# Reading the interface of a minibinder for an RxLR-like protein

The starting design is an 80-residue minibinder that lays its β-sheet against a helix of the target, an RxLR-like protein from Peronosporaceae.

Target sequence: MPCSKLHVQSYGLFWFLSTVYLVHAAFFDTNLSTDTVFNLIVRRPRVAGGTLTIPIDSSVRLVKCSRGEARYNTIRLRYGISRKCLILRASDTLERDKWLVGIIQAMAALQNIGPYLPISAVD

Starting binder: EKFEIEYEGKKYYLLDLDDLDPDDEETQGEGKLYDENGKLVYDKVDVYLFDSDDDDTYELFIFIKDGDKLKYAKFKVKYK

The binder's Tyr48, Phe50, Phe61, Phe63 and Tyr72 cover a hydrophobic patch that includes the target's Leu100, Val101 and Ile104. A binder loop, from Asp21 to Thr27, hydrogen-bonds to the target strand carrying Leu62 and Lys64. All structures and effects here are computed predictions, and none has been confirmed by experiment.

Each round tests one binder substitution against the running best, initially this design.

## 1. F63M

Phe63, on the binder's fifth strand, rests against the target's Val101 and Ile104. Does F63M cost any predicted binding?

Yes, a great deal. Methionine keeps only the Ile104 contact, and the pose shifts. The site probably depends on the shape of the phenyl ring.

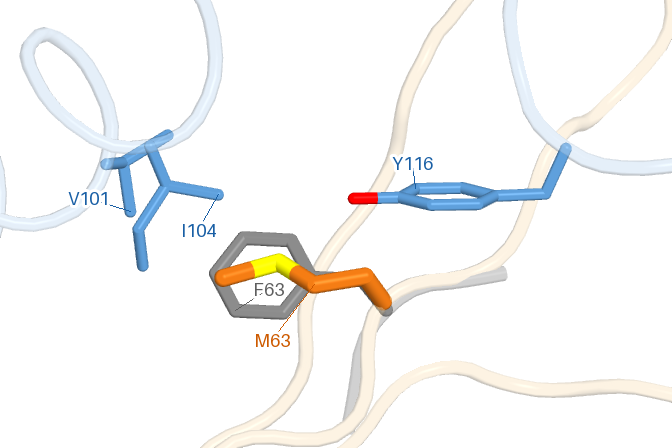
F63M near target Val101, Ile104 and Tyr116, with the old binder overlaid on the new pose (old side chain gray, new orange, target residues blue). These views use one predicted model apiece and draw its polar contacts as dashes; only those that persist from model to model count as bonds in the text.

## 2. D54L

Asp54, in a binder loop, grazes the target's Arg67. Does D54L do anything to predicted binding?

Yes, it weakens it. Leucine also just brushes Arg67, and the pose moves. Losing a negative charge near arginine may matter, though the contacts do not settle it.

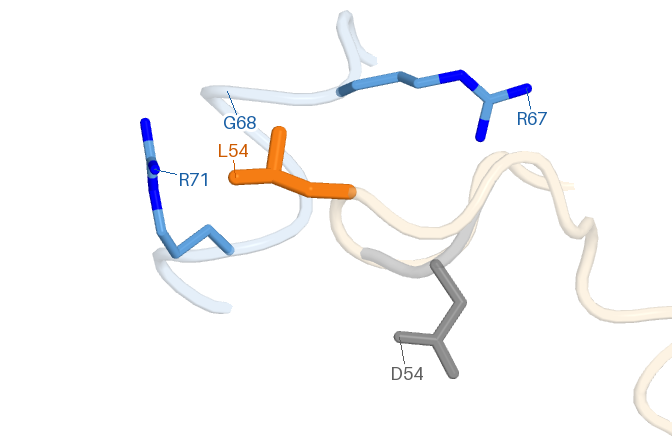
D54L with target Arg67, Gly68 and Arg71.

## 3. F50H

Phe50, on the binder's fourth strand, lies against the target's Leu62 and Leu100. For predicted binding, is F50H an upgrade or a downgrade?

A severe downgrade. The binder can no longer be placed reliably. Smaller, polar histidine is probably a poor partner for two leucines.

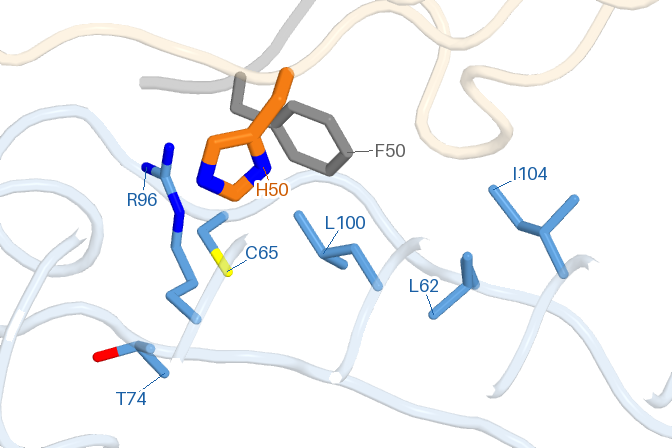
F50H among target residues including Leu62 and Leu100.

## 4. Y72E

Tyr72, on the binder's sixth strand, contacts the target's Val101. Is Y72E expected to cost binding?

Yes, heavily. No dependable arrangement of the complex emerges, plausibly because a charge replaces a ring over hydrophobic surface.

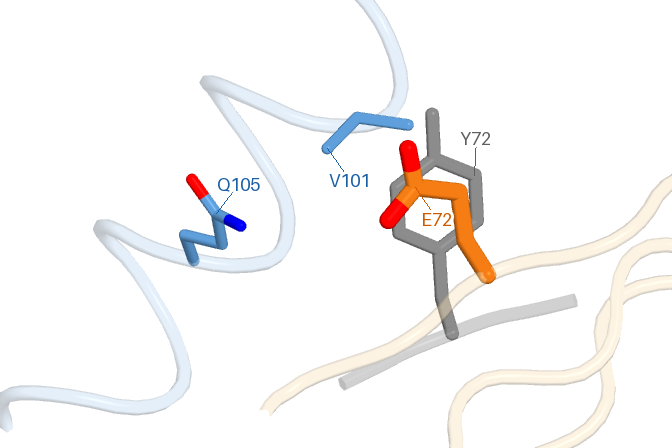
Y72E with target Val101 and Gln105.

## 5. S52T

The binder's loop residue Ser52 skims the target's Arg67 and Ala70. Does S52T affect modelled binding at all?

Not really. Threonine makes the same faint contacts, so its extra methyl seems to add little. The starting design remains the running best.

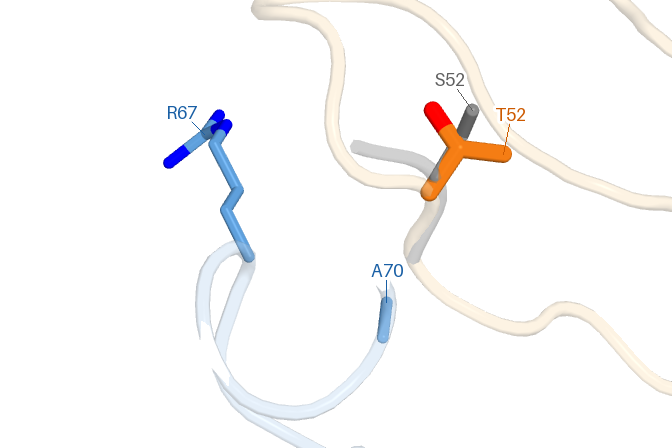
S52T with target Arg67 and Ala70.

## 6. K71Y

Lys71, on the binder's sixth strand, has no lasting contact with the target. Is K71Y a predicted upgrade or downgrade?

An upgrade, and it becomes the running best. Tyrosine settles against Ile119 in a target loop, where its broad ring probably extends the hydrophobic interface.

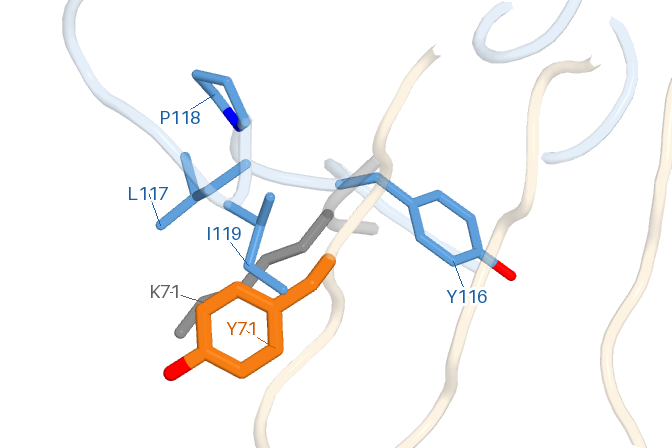
K71Y with target Tyr116, Leu117, Pro118 and Ile119.

## 7. F63Y

In the running best, Phe63 touches the target's Val101, Ile104 and Tyr116. Does F63Y carry a predicted cost in binding?

Yes, a large one, and the binder's placement becomes uncertain. The only addition is a hydroxyl, which suggests the site has no room or polar partner for it.

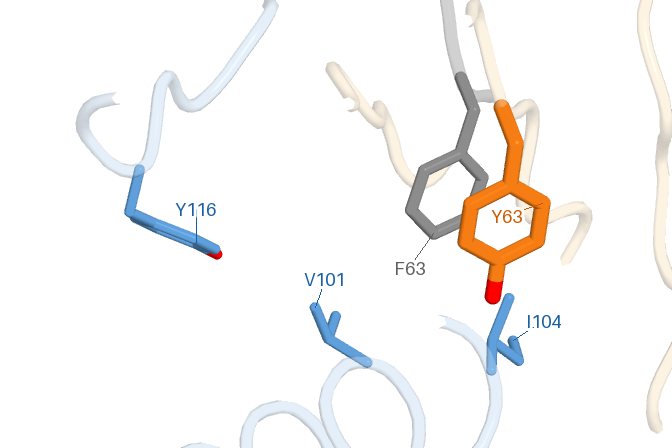
F63Y with target Val101, Ile104 and Tyr116.

## 8. D46E

Asp46, on the binder's fourth strand, only just reaches the target's Tyr116. Does D46E change predicted binding?

It is essentially neutral and is not kept. Glutamate finds no consistent partner, so the original contact probably contributes little.

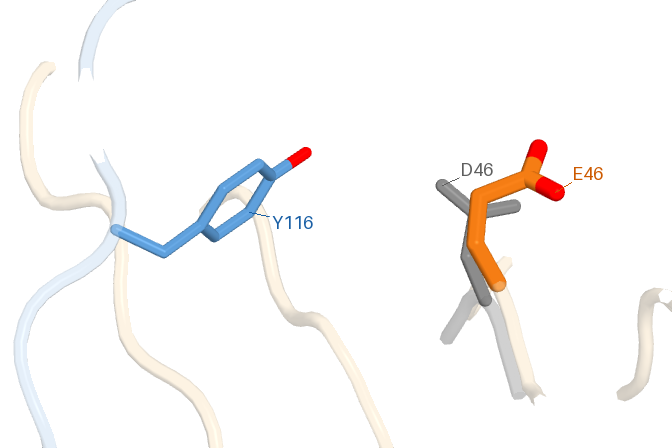
D46E with target Tyr116.

## 9. D51N

Asp51, on the same binder strand, sits against the target's Lys64 and Cys65. For modelled binding, is D51N a step up or down?

A step up, making K71Y/D51N the running best. Asparagine hydrogen-bonds to the Cys65 backbone and leans on Arg67. That arginine gains a hydrogen bond from the binder's Tyr58 and loses a salt bridge to its Asp55. The amide can donate a hydrogen bond where a carboxylate cannot, which may explain the gain.

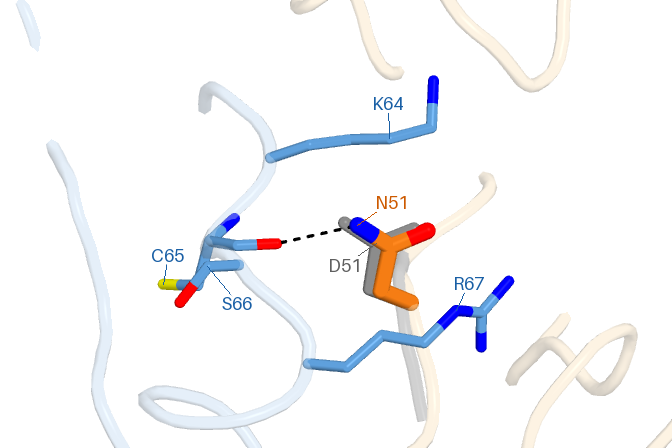
D51N with target Lys64, Cys65, Ser66 and Arg67.

## 10. E59Y

Glu59, on the binder's fifth strand, forms a salt bridge with the target's Arg96 but lies near its negatively charged Asp97. Does E59Y cost predicted binding?

No, it holds about level, and the running best stands. Tyrosine makes only glancing contact with Arg96. The lost attraction and relieved repulsion may cancel.

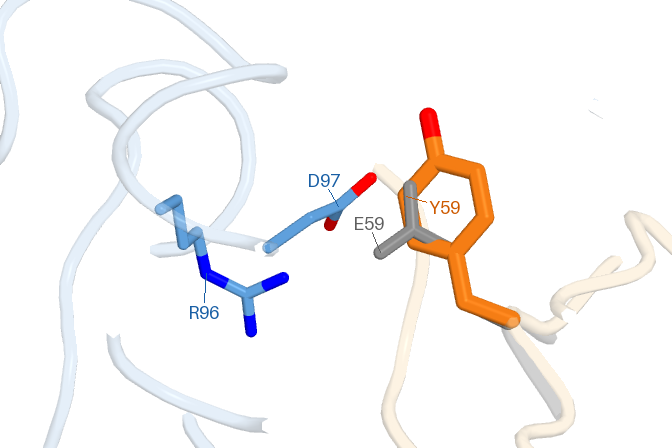
E59Y with target Arg96 and Asp97.

## 11. L49Y

Leu49, on the binder's fourth strand, nestles against the target's Lys64. Does L49Y do anything to computed binding?

Yes, it weakens it sharply. Tyrosine hardly reaches Lys64. Its bulk may fit poorly here, though this small contact change does not fully explain the drop.

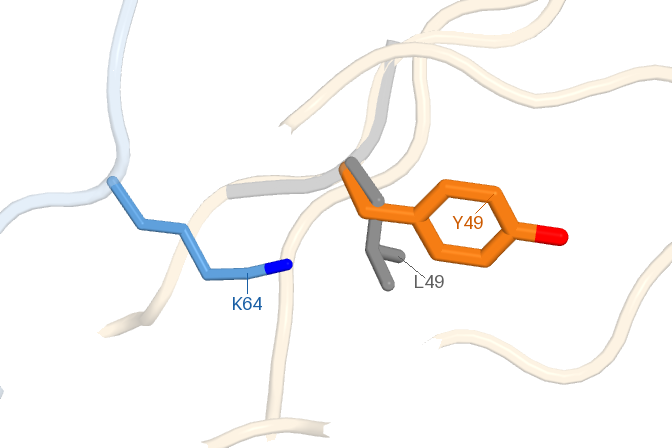
L49Y with target Lys64.

## 12. E25A

The binder's loop residue Glu25 touches the target's Val63, pairs backbones with Lys64 and forms a salt bridge with Arg78. Is E25A an upgrade or a downgrade for predicted binding?

A major downgrade. Alanine retains only the backbone bond. Nearby, the binder's Leu49 loses Lys64, while its Asn51 gains that contact and its Tyr48 meets Leu62. Glutamate's reach and charge probably anchor the loop.

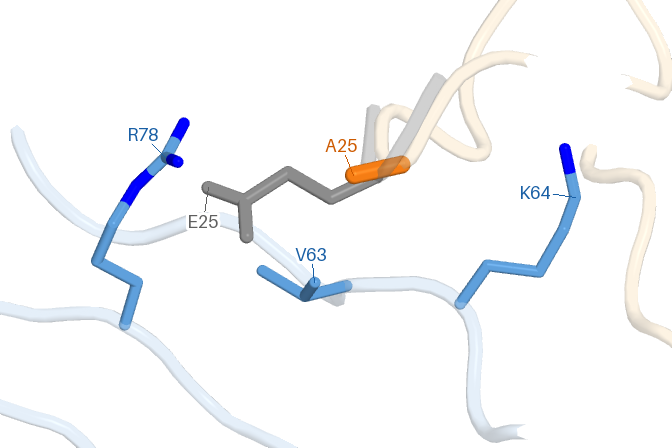
E25A with target Val63, Lys64 and Arg78.

## 13. Y71V

The binder's Tyr71 rests on the target's Ile119. Is Y71V predicted to sacrifice any binding?

Yes, it falls behind the running best. Valine still touches Ile119, and the binder's Phe63 regains contact with Val101. The smaller side chain presumably covers less surface than the ring.

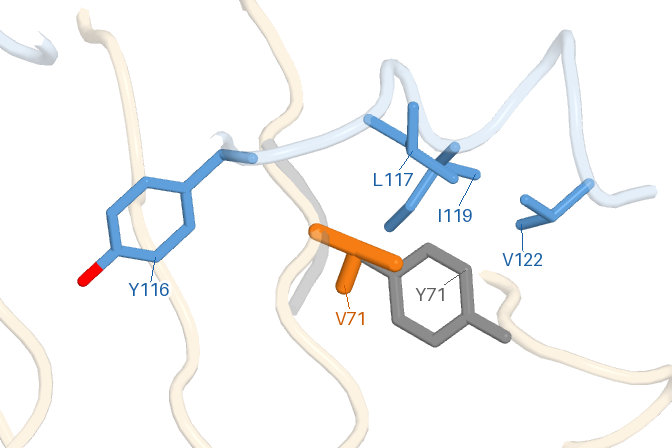
Y71V with target Tyr116, Leu117, Ile119 and Val122.

## 14. Y58E

Tyr58, on the binder's fifth strand, hydrogen-bonds to the target's Arg67. Does Y58E alter expected binding?

Yes, it weakens it. Glutamate forms a salt bridge with Arg67 and Phe63 picks up Val101, but the binder's Asp21, Asp24 and Glu26 lose their backbone hydrogen bonds to Lys64. Those losses seem to outweigh the new charge pair.

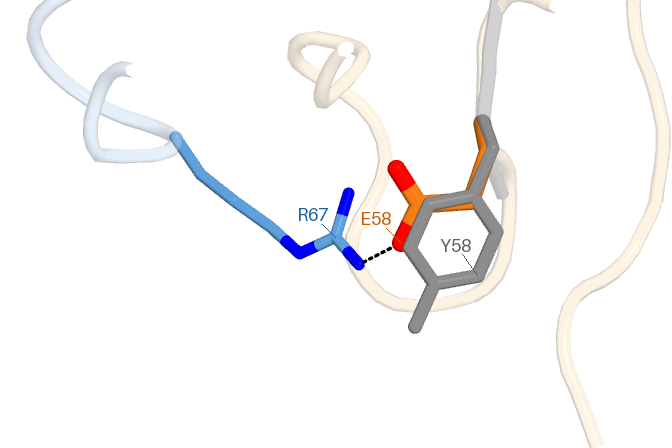
Y58E with target Arg67.

## 15. F63W

The binder's Phe63 now contacts the target's Ile104 and Tyr116. Is F63W a predicted upgrade or downgrade?

A steep downgrade. Tryptophan touches Val101 and Ile104 but not Tyr116. The binder's Phe61 also parts from Asp97, and its Leu70 from Pro115. The larger ring probably displaces its neighbors, and with methionine and tyrosine also faring poorly, the site looks closely fitted to phenylalanine.

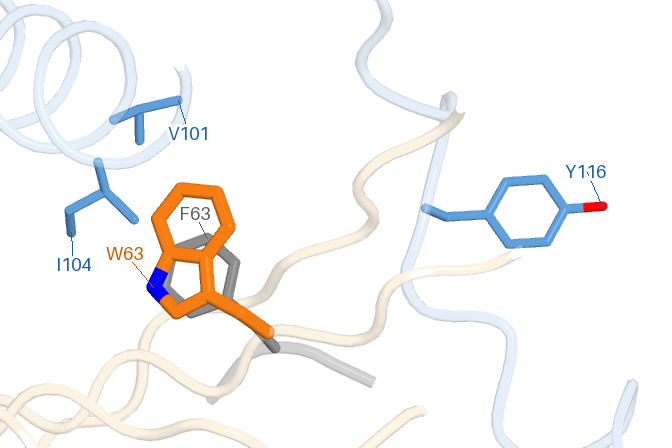
F63W with target Val101, Ile104 and Tyr116.

## 16. Y7T

Tyr7, on the binder's first strand, also lies against the target's Ile119. Does Y7T cost anything in modelled binding?

Yes, some is lost. Threonine keeps no stable target contact, probably because it is too short.

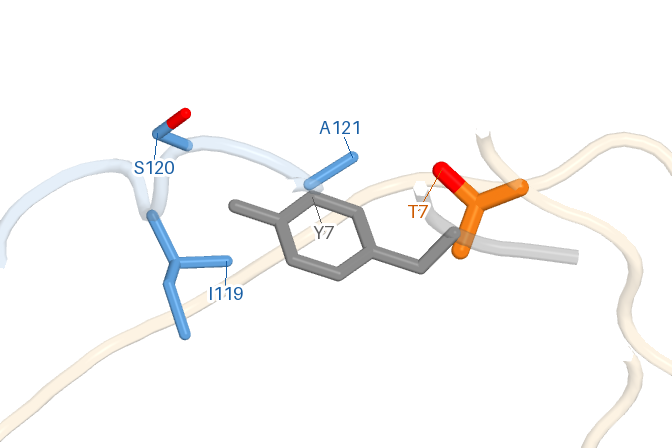
Y7T with target Ile119, Ser120 and Ala121.

## What this target wants from a binder

The best design overall is K71Y/D51N, whose confidently modelled interface is predicted to bind far better than the start.

Final binder: EKFEIEYEGKKYYLLDLDDLDPDDEETQGEGKLYDENGKLVYDKVDVYLFNSDDDDTYELFIFIKDGDKLYYAKFKVKYK

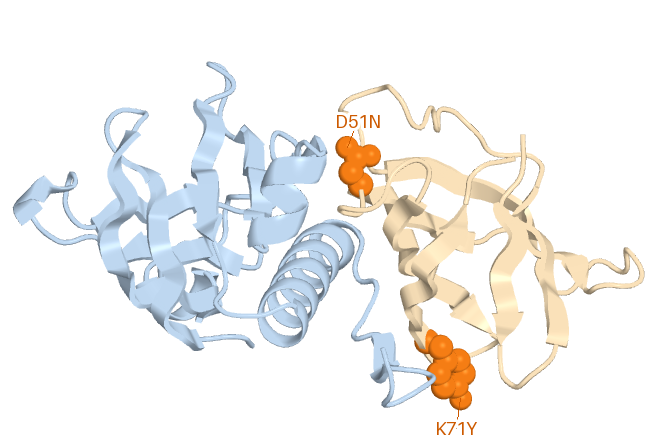
The final complex, with the target pale blue, the binder pale orange and the K71Y/D51N side chains as orange spheres.

The predictions favor an aromatic core over the target's Leu62, Leu100, Val101 and Ile104, with phenylalanine at binder positions 50 and 63 and tyrosine at 72. Tyrosines at 7 and 71 extend that surface to the target's Ile119, and smaller residues do worse there.

Along the target's stretch from Val63 to Arg67, they favor glutamate at binder position 25 to reach Arg78, leucine at 49, asparagine at 51 for the Cys65 backbone, aspartate at 54 and tyrosine at 58. Binder positions 46, 52 and 59 tolerate the substitutions tried.

They disfavor added polarity in the core, any tested change of shape at 63, extra bulk at 49, and a new salt bridge that comes at the expense of the hydrogen bonds to the target's Lys64.